# Side-chain replacements in a minibinder for 8-oxo-dGTP diphosphatase

The target is 8-oxo-dGTP diphosphatase from Actinomadura.

Target sequence: MASAVPQDEPFGVAVILTDRLGRVLMHLRDDVPGIAWPGYWSLPSGLAEPGETPAEAVSRELREETGLSLSLTQRLEHPPGPDGDRVVFFTGFWHGDPATIPLTEGVKLEFYPPSGLAGLRVPPFVTEALQQLQDVGLLGGAADEVDL

Starting binder sequence: SKEEERARLMVQYRAAVADWKRLVDAHAEYLLSGNATEEQIDKDYEAMRQAWSRIRTLYRQILALQ

Backbone model:
């Protein structure tokens, strides 16, 4: 019941990409007025456009921000907080070099091990989602995690 | 035309999203100030909910044109 996003409600999507070393791709946001979490490290993310499914929205956001088209798996829905925004989190694998991505938003992309995030300014909803997925062993792509 | 009206609504939708993001950012900065009060936090929450409601209204209007 609570896992479905009503079709007439706006929602956010975010993507957690991991590499072979279990590092998470983080996105340093612009430090400018008018955006959320300026100067923080977050995830590729955005609001769905009217009419998109969560899968359509997250694939579009990833492609727009990074140029990547990857197999993504829906994992959890973070409930709306006081800001109203419900966020659907997806995971996937990417083993490329972040420096090669022609970034259209934000400052840069960089892989960090989860232990390395302590020294970064990260929004709490991102930290909470990463912790929840790590706790249940779903951080990263399912295929790579179950590889022999 | 419906295409023109949808385009006008999309401009308003994106502006509403930007307004909502500003309120979220201002609230986050306020919490980091060390001077947060429950009264101001409640005021911030109400403003963010109202901004989200405007996003929802525009979202539904755009869906109705499809």

All structures here are computed rather than measured, so every effect on binding is a prediction.

## Around target P50 and the N-terminal loop

The first candidate replaces Y with N at position 13, in the binder's first helix, where the tyrosine rests on target P50 and hydrogen-bonds to the A48 backbone. It is expected to be a weaker binder than the starting design, which remains the running best. No reliable bound structure emerges, probably because a short polar side chain cannot cover the proline as a ring does.

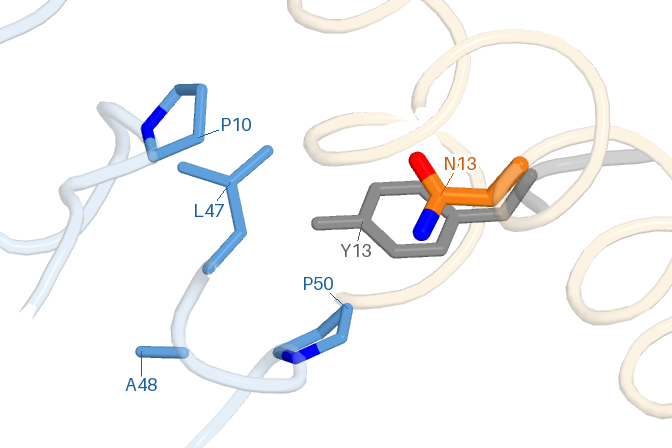
Y to N at binder position 13 near target L47, A48 and P50, with the old side chain gray, the new one orange and target residues blue. Dashes in these pictures mark polar contacts in a single prediction; the text counts only contacts that most of the models share.

The next candidate combines L to I at position 32 with R to Q at position 56. Binder L32 has no consistent contact, while R56, in the second helix, touches target P10 and forms a salt bridge with E9. Weaker binding is expected, and neither replacement is kept. The placement becomes uncertain; losing the charge pair may contribute, but the two effects cannot be separated.

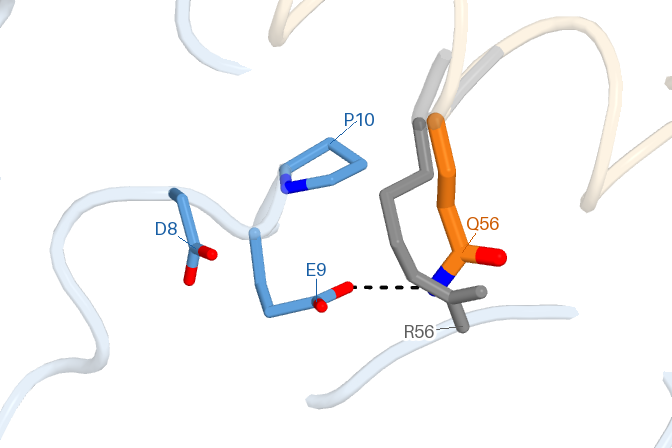
R to Q at binder position 56, with target D8, E9 and P10.

R to K at position 6 comes with I to V at position 62. Binder R6 grazes target P50, and I62 lies against it. Expected binding is about the same, so the running best stands. K6 has no persistent partner, V62 still reaches P50, and binder L32 picks up target Y40. Neither original side chain appears essential.

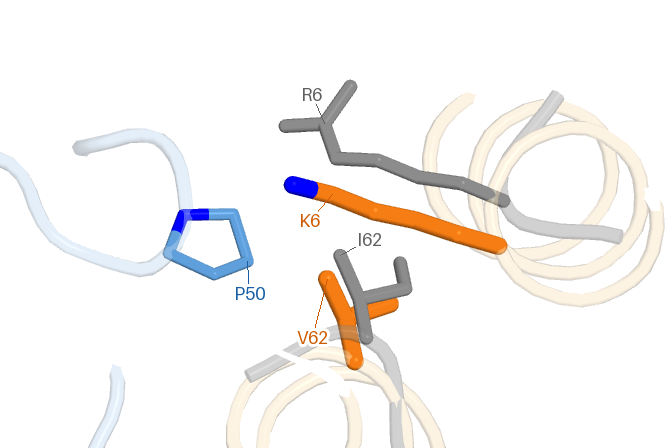
I to V at binder position 62 and R to K at position 6, with target P50.

Another candidate changes W to I at position 52 and Y to L at position 59. Binder W52 sits against target P10, L47, G84 and D85 and hydrogen-bonds to the G84 backbone, while Y59 covers D8, E9, P10 and P50. This is expected to be a weaker binder and is set aside. Its position on the target is unresolved, plausibly because smaller aliphatic groups cannot span the loops that the rings connect.

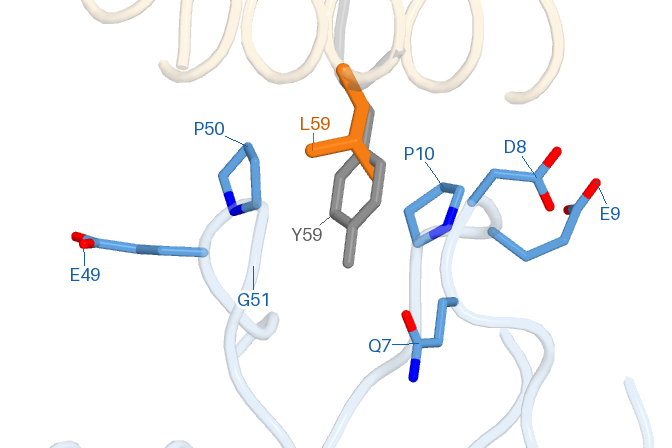
Y to L at binder position 59, with the variant laid onto the earlier design's pose near target D8, E9, P10 and P50.

Y to F at position 13 is paired with R to Q at position 22. Binder Y13 contacts target A48 and P50; R22 has no regular partner. Little change in binding is expected, and the starting design stays. F13 keeps P50 but loses the hydrogen bond, Q22 remains free, and binder D25 meets target A36. The ring at position 13 seems to matter more than its hydroxyl.

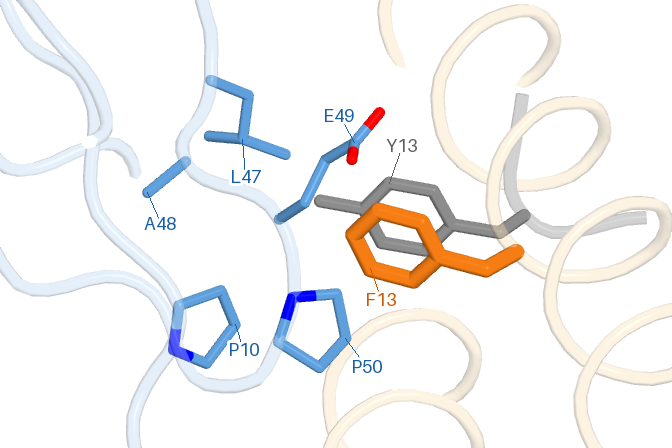
Y to F at binder position 13, with target L47, A48 and P50.

I to W at position 62 enlarges a side chain that touches target P50. The candidate is expected to bind about as well as the running best and is not adopted. W62 reaches P50 and G51, and binder D25 and L32 meet target A36 and Y40, respectively, but binder L63 loses P50. The gains and the loss may cancel.

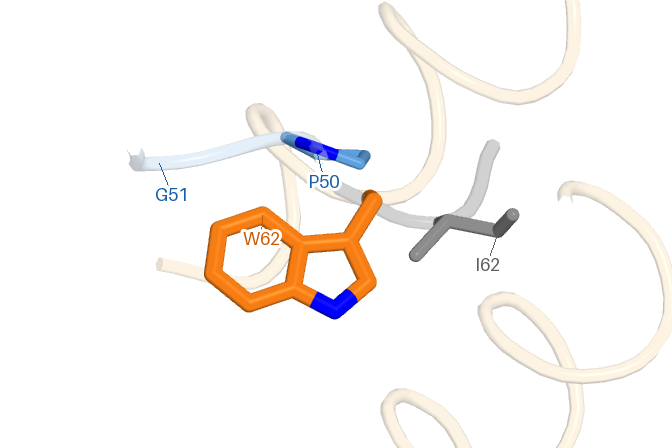
I to W at binder position 62, with target P50 and G51.

Y to W at position 59 alters the ring lying over target D8, E9, P10 and P50. The result is expected to be a stronger binder and becomes the running best. W59 hydrogen-bonds to the target's Q7 backbone and nestles among Q7, E9, P10, F11, A48, E49 and P50. The broader indole probably fills the space between these loops better, outweighing the contacts that binder R60 and L63 lose with target D8.

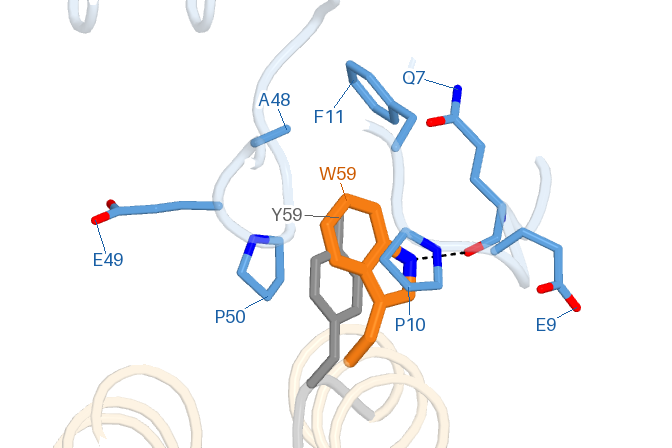
Y to W at binder position 59, with target Q7, P10, F11 and P50.

W to N at position 59 then replaces that indole, which links the target's Q7–F11 and A48–P50 stretches. A much weaker binder is expected, so W59 stays. The complex has no dependable arrangement. Asparagine can donate a hydrogen bond but presumably lacks the reach and surface to join both loops.

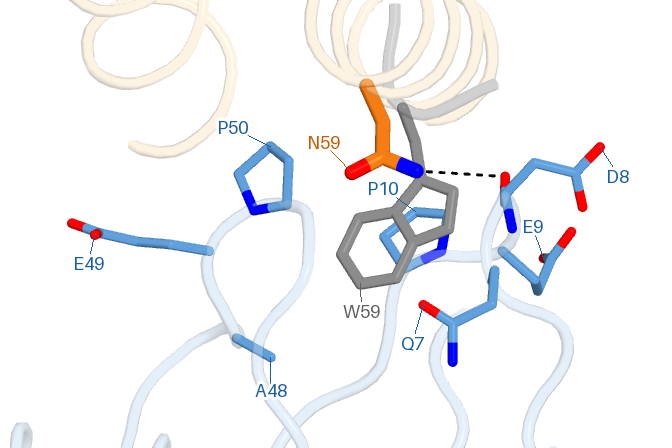
W to N at binder position 59, with target Q7, E9, P10 and P50.

## Around target P10, L47 and the W37 loop

L to I at position 32 returns, now with I to L at position 55. In the running best, binder L32 touches target Y40 and I55 touches P10. This candidate is expected to be a stronger binder, and both replacements carry forward. I32 only brushes target P38, L55 lightly meets P10 and L47, and binder V24 gains target D83. These contacts do not readily explain the gain or assign it to either replacement.

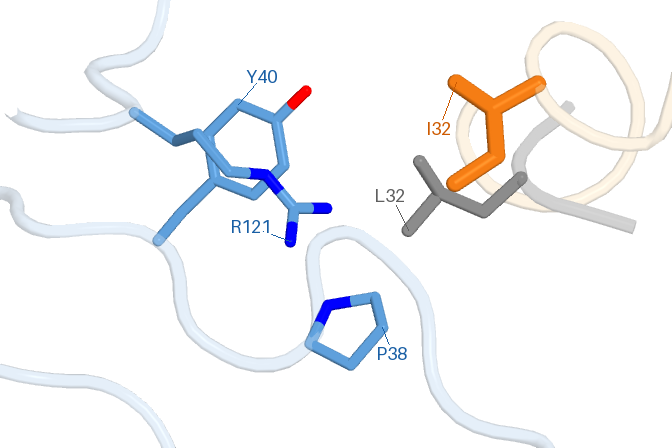
L to I at binder position 32, with target P38, Y40 and R121.

W to R at position 52 exchanges the ring set against target P10, L47, G84 and D85. Binding is expected to be far weaker, and the replacement is dropped. No trustworthy bound arrangement is found. Despite the aspartates nearby, a flexible charged chain is probably a poor substitute for a flat surface over proline and leucine.

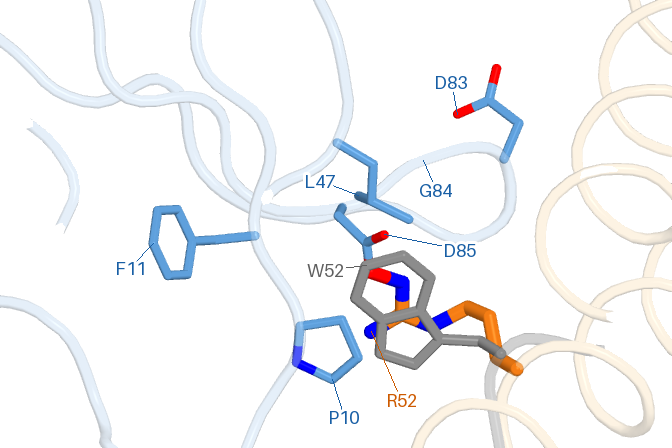
W to R at binder position 52, with target P10, L47, G84 and D85.

Y to W at position 13 is combined with R to I at position 56. Binder Y13 touches target P50 and hydrogen-bonds to the A48 backbone, while R56 now lies along E9 and P10 without a salt bridge. The candidate is expected to be a much stronger binder and takes over as the running best. W13 gives up the hydrogen bond but spans P10, L47 and P50, and I56 keeps E9 and P10. Binder R14 loses its salt bridge to target E49, and W20 loses L47. Fuller nonpolar coverage is a likely reason, although neither replacement is tested alone.

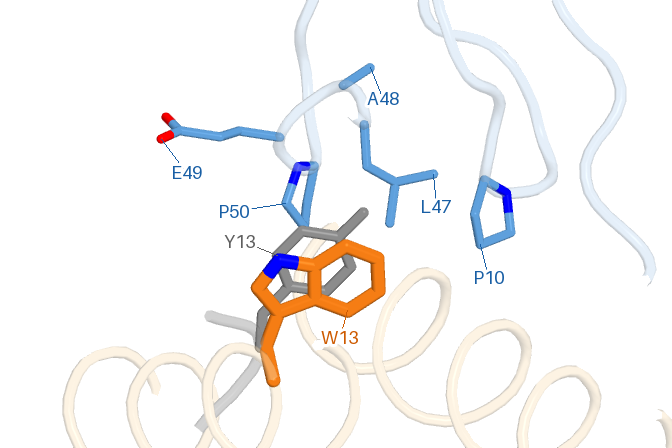
Y to W at binder position 13, with target P10, L47 and P50.

A to L at position 28 accompanies L to I at position 55. Binder A28 skims target W37, and L55 makes light contact with P10 and L47. A much weaker binder is expected, leaving the running best unchanged. The model cannot place this candidate with confidence. Leucine may fit poorly beside W37, or restoring isoleucine at 55 may disturb its neighbors.

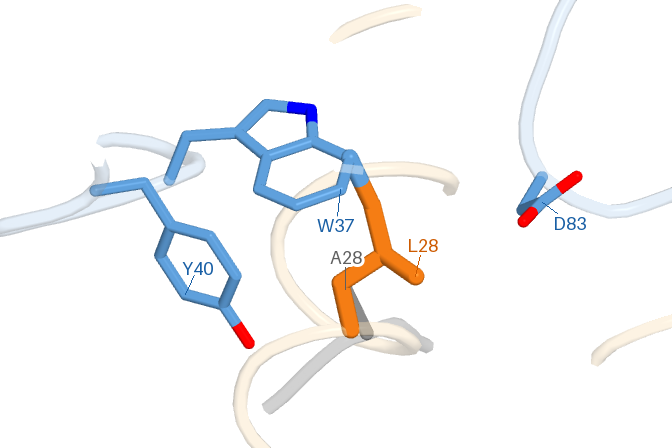
A to L at binder position 28, with target W37, Y40 and D83.

## Along the P82–D85 loop and the edges of the site

M to S at position 48 comes with W to F at position 52. Binder M48 lies on target P82 and D83; W52 contacts P10, L47 and D85 and hydrogen-bonds to the G84 backbone. The pair is expected to give a far weaker binder and is discarded. S48 scarcely reaches P82, F52 retains only P10 and D85, and binder W20 loses both its packing and its hydrogen bond with target D83. Binder I32 and W59 gain target W37 and D8, respectively, but apparently cannot offset the loosened grip on the P82–D85 loop.

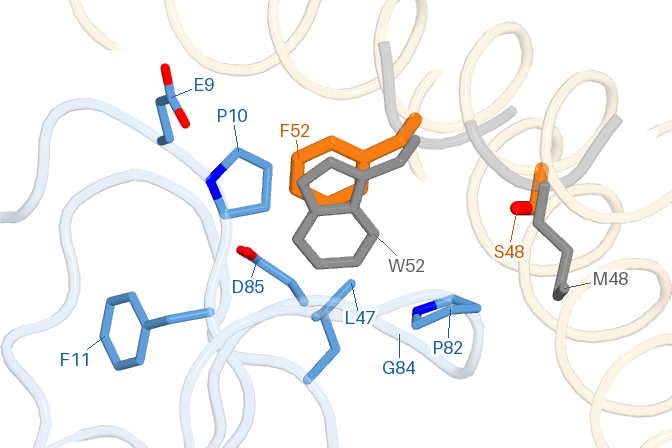
W to F at binder position 52 and M to S at position 48, with target P10, L47, P82 and D85.

The next candidate has R to K at position 60 and I to Y at position 62. Binder R60 forms salt bridges with target D8 and E9 and hydrogen-bonds to the D8 backbone, while I62 touches P50. It is expected to be a weaker binder, and the running best holds. K60 only grazes the acidic pair, whereas Y62 keeps P50. Since position 62 tolerates both valine and tryptophan, the loss of arginine's forked hydrogen-bonding group is the likelier cause.

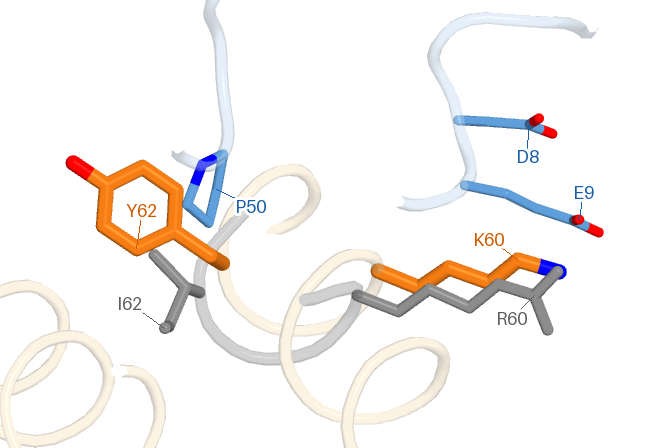
R to K at binder position 60 and I to Y at position 62, with target D8, E9 and P50.

W to Y at position 52 is tried with W to L at position 59. Both tryptophans touch target P10, with W52 extending to the G84 loop and W59 to Q7 and P50. Far weaker binding is expected, so both are retained. The binder shifts to a different pose, where Y52 hydrogen-bonds to target H78 and touches P124, F125 and E128, and L59 meets P80. The move suggests that the original pose depends on one or both indoles.

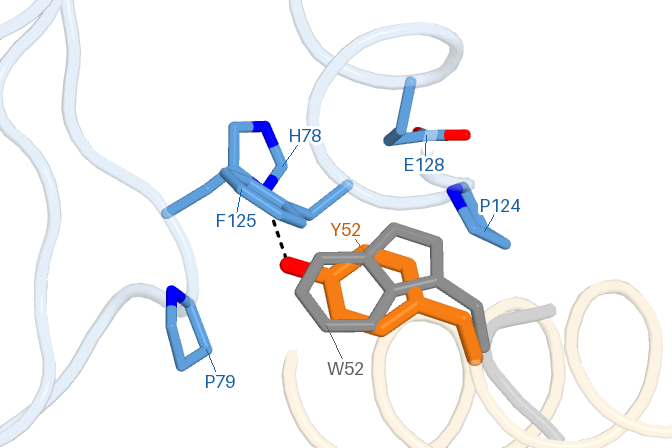
W to Y at binder position 52, with the old binder laid onto the new pose near target H78, P124, F125 and E128.

A to I at position 28 replaces a methyl group that just reaches target W37. This candidate is expected to be a stronger binder and becomes the running best. I28 lies against target A36 and W37, binder I32 also reaches W37, and binder W20 regains target L47. Isoleucine probably fills a gap beside the target's indole. Size alone may not suffice, given the leucine candidate, though that one also differs at position 55.

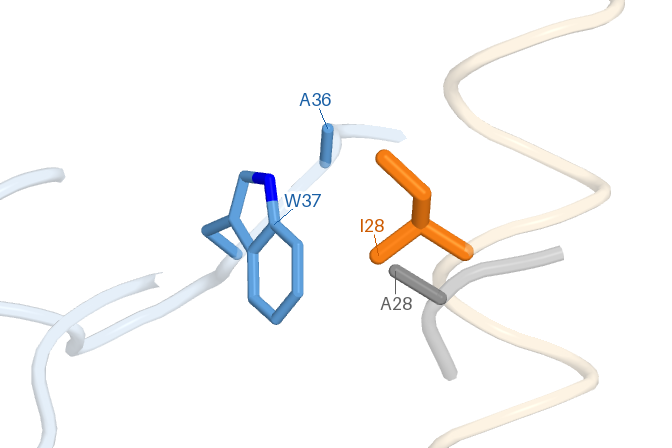
A to I at binder position 28, with target A36 and W37.

E to I at position 29 is paired with I to V at position 62. Binder E29 hydrogen-bonds to the backbone of target G34, and I62 touches P50. Expected binding is essentially unchanged, and neither replacement is adopted. I29 rests on G34 and I35, V62 keeps P50, and binder W20 loses target L47. Trading the hydrogen bond for nonpolar contact appears roughly neutral.

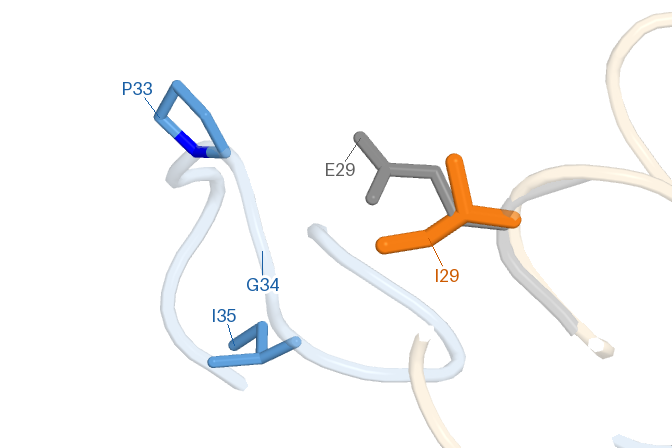
E to I at binder position 29, with target P33, G34 and I35.

## What the predictions favor

The best design overall carries W13, I28, I32, L55, I56 and W59 in place of the starting residues and is expected to be a much stronger binder than the starting design.

Final binder sequence: SKEEERARLMVQWRAAVADWKRLVDAHIEYLISGNATEEQIDKDYEAMRQAWSRLITLWRQILALQ

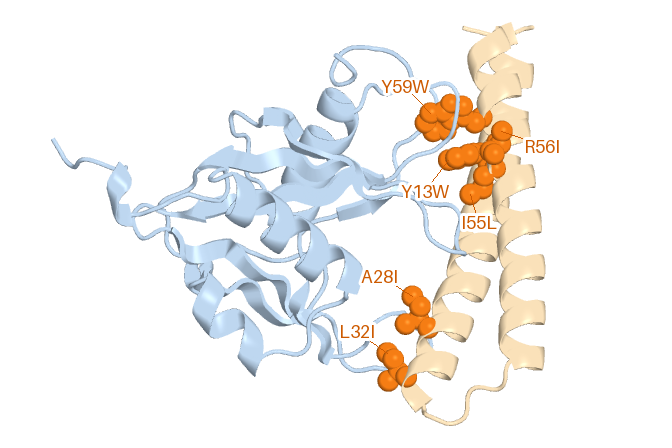
The final complex, with the target pale blue, the binder pale orange and side chains that differ from the start as orange spheres.

The predictions favor broad aromatic side chains over the target's P10, L47 and P50. Tryptophans at binder positions 52 and 59 each bridge target loops and hydrogen-bond to backbone, at G84 and Q7, respectively. Position 13 appears to need a ring, and does best as tryptophan alongside I56. Binder W20 and M48, the former never varied, hold the target's loop around D83.

Toward the edges, the models favor isoleucine at binder position 28 against target A36 and W37, the pairing of I32 with L55, and arginine at position 60 facing target D8 and E9. Positions 6, 22 and 29 accept the replacements tried, and extra bulk at 62 brings no predicted benefit. The changes to avoid are small polar residues at 13 or 59, arginine at 52, and combinations that shrink the side chains at 48, 52 or 59.